Biochemist: A phenylalanine on one of the target's helices sits right against the binder. What are these two proteins? Here are their sequences.

Target: MGLDYGSKTIGVAISDELGLTAQPFETIERSGENKLRRSLARISEIVKEKNIRKIVVGLPVNMSGENGERVALTLAFVEKLKSRVDVPIIMQDERLTTMEADEILDESGVKKKDRKQFIDQIAAGIILREYMEKENGQ

Starting binder: STLEENEKYALMYVRLFREAAAAGDKKAAQLYIVYIMYNANQIPRDSPRGRRIRREARRAGLGKYRRARRFLR

Structural biologist: The target is a putative pre-16S rRNA nuclease from Lachnospiraceae, and the design is a 73-residue minibinder. That phenylalanine is the target's F118, and it meets Q30, L31 and V34 on the binder's second helix. The first helix lies by the target's D16, L18, L20 and Q23. Every structure and binding change here is a computed prediction, with nothing measured at the bench.

Biochemist: Are L31W, M37Y and N39T together a neutral change as far as binding goes?

Structural biologist: No, they're predicted to be beneficial, and this variant becomes the working design. All lie on the second helix. W31 keeps leucine's contact with the target's F118 and spreads onto Q117 and Q121. Y37 rests on the target's E107 and S108, as methionine does. T39 gives up a hydrogen bond to the target's Q23, which the binder's Y13 now engages. The broader tryptophan ring may help, but no single mutation can take the credit.

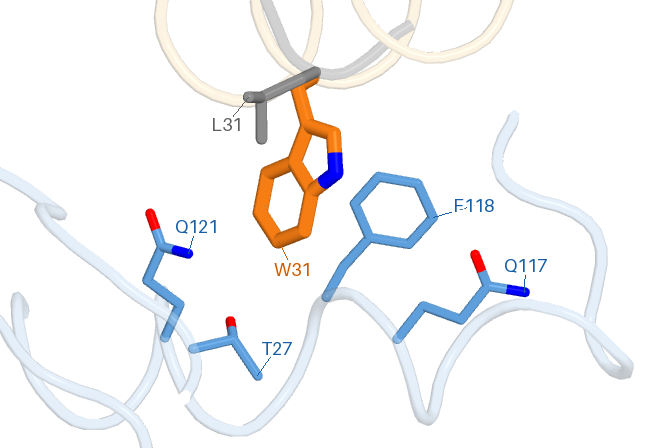
L31W beside target Q117, F118 and Q121, with the old side chain gray, the new one orange and target residues blue. Only one of the repeated predictions is pictured each time, with dashes for its possible hydrogen bonds; some don't hold up in repeat predictions, and the text doesn't count them.

Biochemist: After Y38L, how well does this binder bind?

Structural biologist: Far less well, by prediction, so Y38 stays. From the second helix, tyrosine lies against the target's A22, P24 and G125 and hydrogen-bonds to the backbones of A22 and G125. The leucine variant cannot be placed reliably. Glycine has no side chain, so I infer that a flat ring fits this surface better than a branched group.

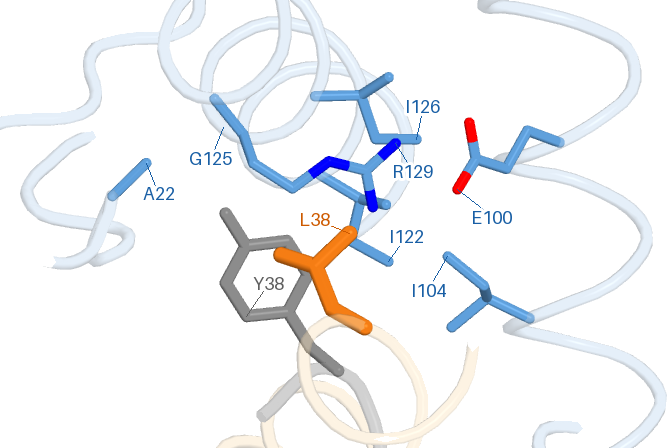
Y38L with target A22, I122, G125 and I126.

Biochemist: Would Y35Q likely compromise the binder's hold on the target?

Structural biologist: Yes, the predicted hold is much weaker, and tyrosine is kept. Y35, on the second helix, touches the target's P24, Q121 and I122 and hydrogen-bonds to Q121. Glutamine retains only P24, bonding to its backbone. That bond apparently cannot replace a ring spanning the target's strand and helix.

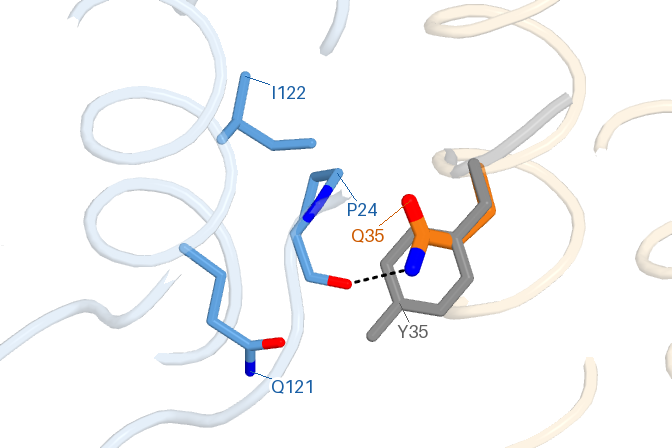
Y35Q with target P24, Q121 and I122.

Biochemist: Is R70H neutral for binding?

Structural biologist: Yes, it's computed to be about neutral, and the working design is unchanged. Neither side chain at this loop position makes a lasting target contact.

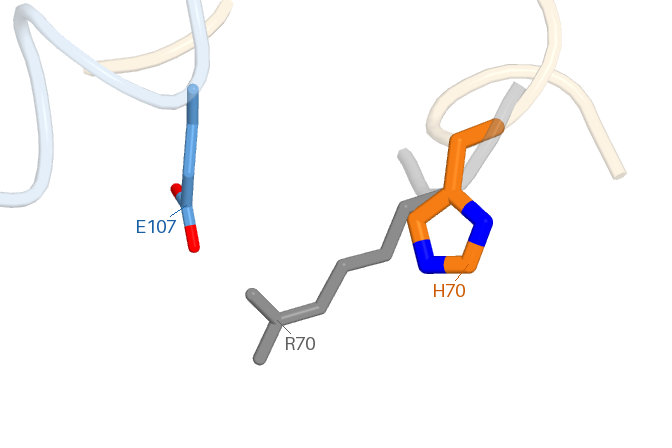
R70H shown with target E107.

Biochemist: How well does the binder do after Y13F?

Structural biologist: Predicted binding is far poorer, so Y13 remains. Removing the hydroxyl from this first-helix residue removes its hydrogen bond to the target's Q23, and a new bond from the binder's Q42 to the target's R129 doesn't compensate. With the binder's T39 hardly reaching it, Q23 may be left short of a polar partner.

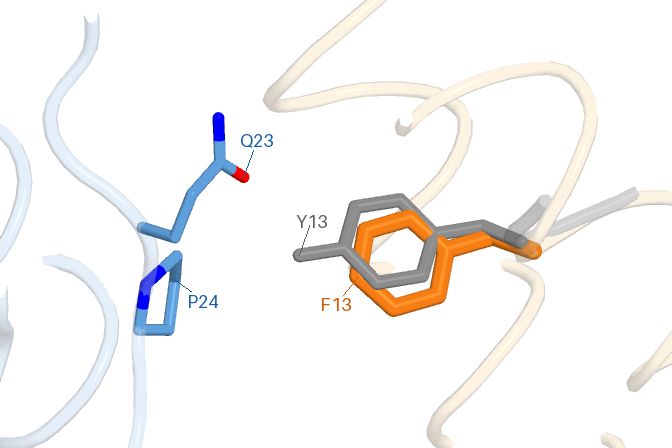
Y13F with target Q23 and P24.

Biochemist: Is Q30R likely to loosen the hold?

Structural biologist: Yes, a weaker hold is expected, and we keep Q30. This second-helix glutamine hydrogen-bonds to the backbone of the target's S108 and touches V110 and F118. Arginine keeps F118 and forms a salt bridge with the target's D114, but loses the others. A flexible charge pair is plausibly worth less here than a well-placed backbone bond.

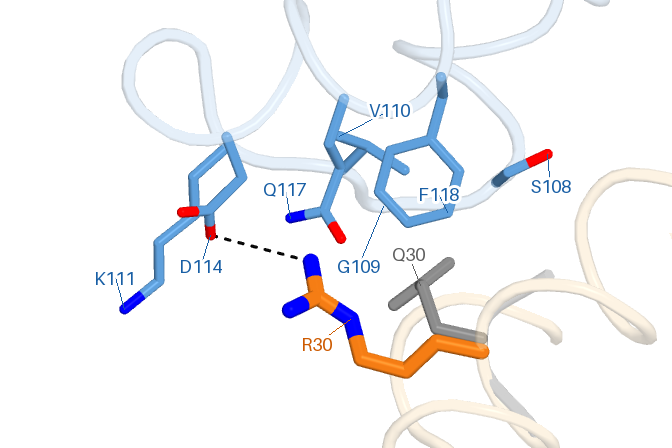
Q30R with target S108, V110, D114 and F118.

Biochemist: Is going back to asparagine, T39N, a neutral change?

Structural biologist: No, it improves predicted binding and enters the working design. Threonine only grazes the target's Q23, whereas asparagine's longer reach restores the hydrogen bond. The binder's Y13 loses its own bond to Q23, which suggests that Q23 needs a partner and position 39 supplies it well.

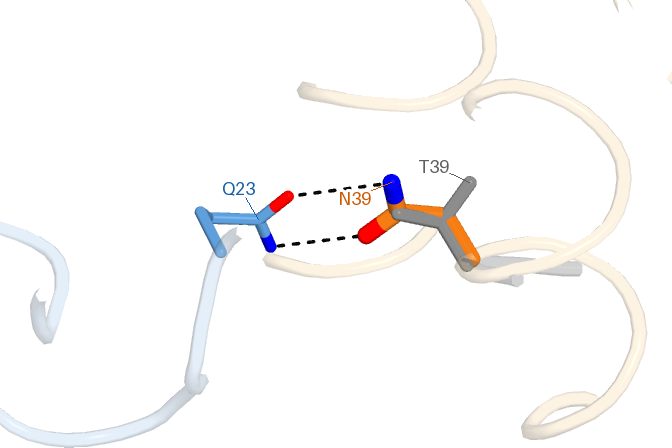
T39N with target Q23.

Biochemist: After Y9L, W31L and Q42W together, how well does it bind?

Structural biologist: Much less well in the prediction, so none is carried forward. On the first helix, L9 keeps the target's Q23 but loses D16. L31 withdraws from the target's Q117 and Q121, leaving F118. On the second helix, W42 settles on the target's I126 and R129, where glutamine only brushes R129. The binder's Q30 also loses its backbone bond. Losing W31 is a plausible cause, but the mutations aren't separated.

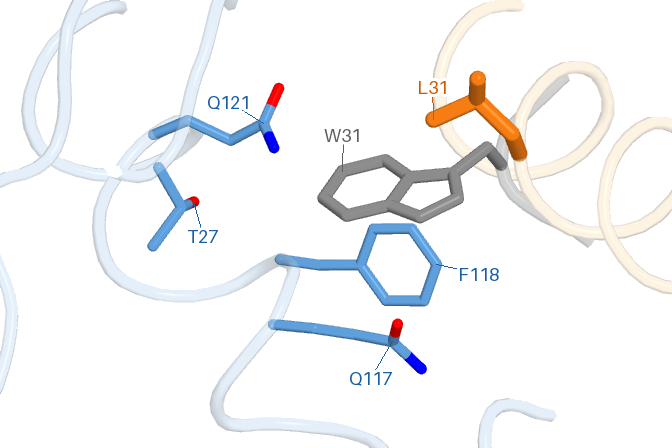
W31L with target Q117, F118 and Q121.

Biochemist: Would V34N compromise the hold?

Structural biologist: Yes, the predicted loss is large, and valine stays. V34 nestles among the target's L105, S108, F118 and I122, a mostly hydrophobic pocket. With asparagine, no dependable bound arrangement emerges. Burying an amide without good hydrogen-bond partners is probably too costly.

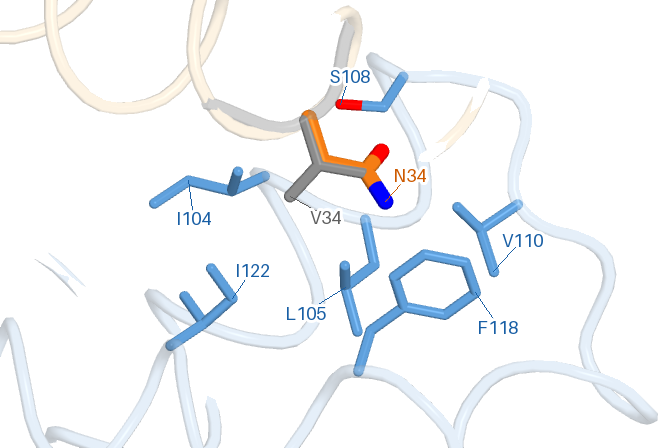
V34N, laid onto the earlier design's pose, with target L105, S108, F118 and I122.

Biochemist: Is Y37M neutral as far as binding goes?

Structural biologist: Yes, modelled binding is about the same, so the working design keeps Y37. Both side chains lie on the target's E107 and S108, so the ring seems to add little there.

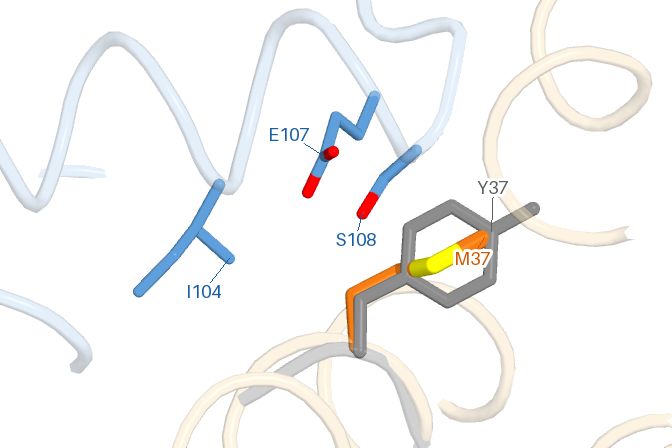
Y37M with target I104, E107 and S108.

Biochemist: And how well does it bind after Y37V?

Structural biologist: Better, the prediction says, and V37 joins the working design. Valine keeps the target's E107 and S108 and adds I104, which the binder's Y38 now touches too. The binder's E5 and R67 also gain the target's T21 and K111, respectively. A short, branched side chain may let the helices sit more snugly than tyrosine or methionine allows.

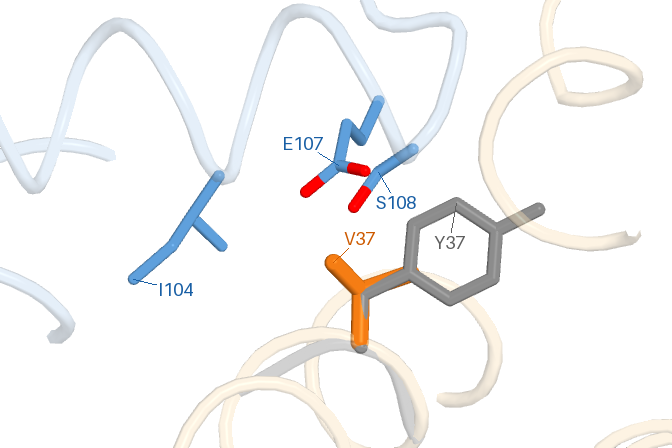
Y37V with target I104, E107 and S108.

Biochemist: Would Y9K weaken the grip on the target?

Structural biologist: Unlikely; the expected hold stays about the same, and Y9 is retained. Lysine keeps the target's Q23 but loses D16, forming no salt bridge despite the opposite charge. Elsewhere, the binder's Q42 gains a hydrogen bond to the target's R129. The ring at position 9 looks dispensable.

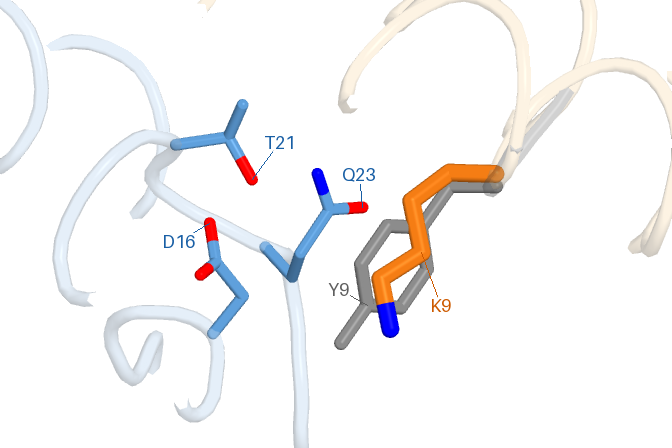
Y9K with target D16, T21 and Q23.

Biochemist: Is V34Y a neutral mutation?

Structural biologist: No, it's predicted to be strongly detrimental, so V34 remains. Tyrosine still meets the target's L105, S108 and F118, but trades I122 for V110. The binder's Q30 loses both its bond to the target's S108 and its contact with V110. The ring is probably too bulky for the pocket and disturbs its neighbor.

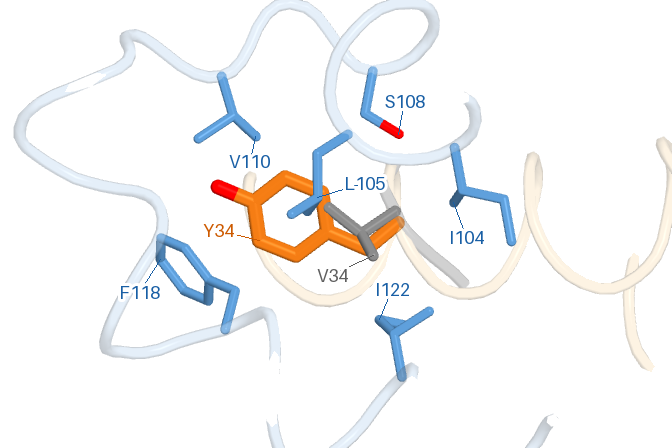
V34Y with target L105, S108, V110, F118 and I122.

Biochemist: With Q42Y, how well does the binder bind?

Structural biologist: About as well as before, by prediction, so Q42 stays. Tyrosine keeps glutamine's contact with the target's R129 and adds hydrogen bonds to it and E100. Meanwhile the binder's N41 switches its bond from the target's E107 to E100. The added contacts don't explain the unchanged outcome.

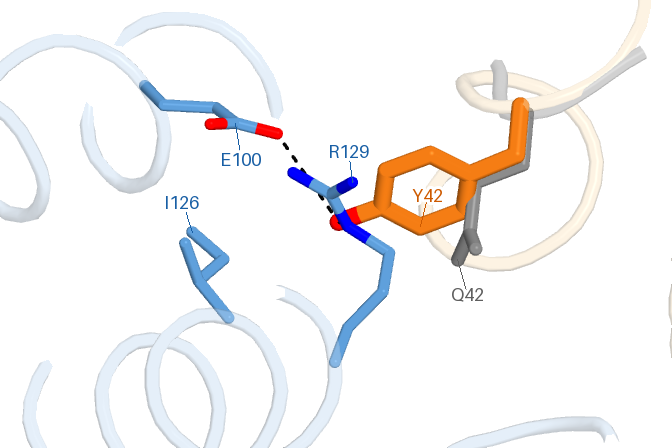
Q42Y with target E100, I126 and R129.

Biochemist: Would T2I, N6L and Y35R together compromise the hold?

Structural biologist: Yes, the computed hold weakens, and none is adopted. On the first helix, I2 and L6 turn glancing contacts into packing on the target's L20 and T21, respectively. R35 still hydrogen-bonds to the target's Q121 but loses tyrosine's packing there and on P24. The binder's W31 and Q42 also slip off the target's Q117 and R129. Given Y35Q, I suspect the missing ring, though this variant doesn't isolate it.

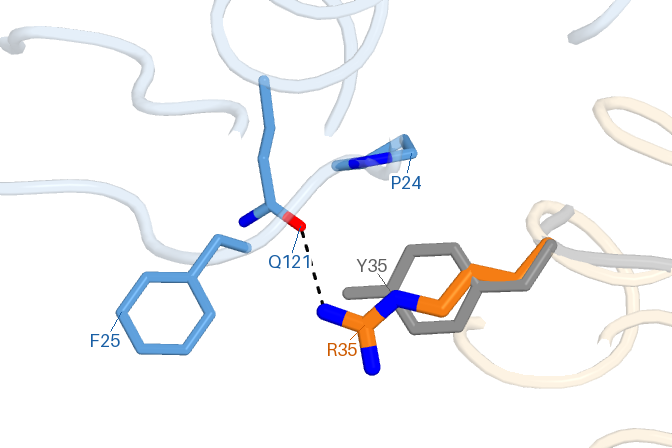
Y35R with target P24, F25 and Q121.

Biochemist: Is Y38F neutral for binding?

Structural biologist: Yes, it's predicted to be about neutral, and Y38 is kept. Phenylalanine loses the backbone hydrogen bonds and the contacts with the target's A22 and I104, yet still covers P24 and G125. Set beside Y38L, this suggests the ring matters much more than the hydroxyl.

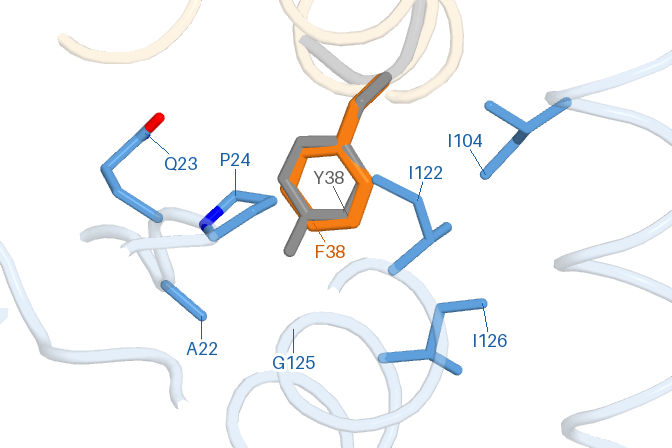
Y38F with target A22, P24, I104 and G125.

Biochemist: Which design comes out best overall?

Structural biologist: The one carrying L31W and M37V relative to the start, with asparagine back at 39. Its predicted binding is far better than the starting design's, and its interface is modelled with confidence.

Final binder: STLEENEKYALMYVRLFREAAAAGDKKAAQWYIVYIVYNANQIPRDSPRGRRIRREARRAGLGKYRRARRFLR

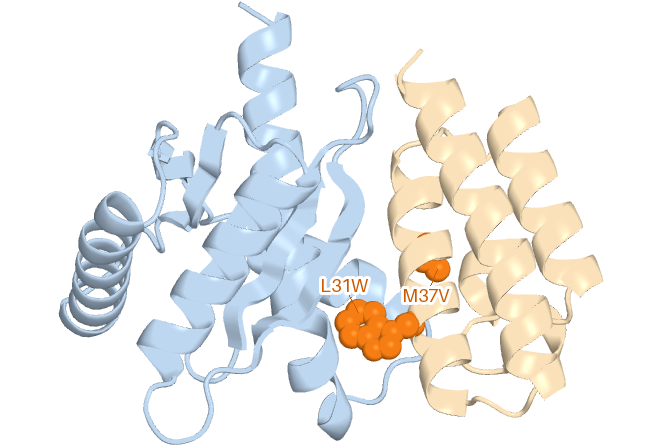
The whole final complex, with the target pale blue, the binder pale orange and side chains that differ from the start as orange spheres.

Biochemist: So what does this target want from a binder?

Structural biologist: The predictions favor an interface carried by the binder's second helix. They favor small hydrophobic side chains at 34 and 37: valine in the pocket beside the target's F118, and valine against its I104. They favor aromatic rings at 35 and 38, around the target's P24, with either tyrosine or phenylalanine serving at 38. Tryptophan at 31 accompanies the better designs, though it is never changed alone.

Among polar contacts, they favor Q30 bonding to the target's S108 backbone and N39 bonding to its Q23. With threonine at 39, the binder's Y13 hydroxyl appears important. Binder positions 9, 42 and 70 tolerate the single mutations tried. The predictions argue against a polar or bulky residue at 34, losing the ring at 35 or 38, and trading Q30's backbone bond for a salt bridge.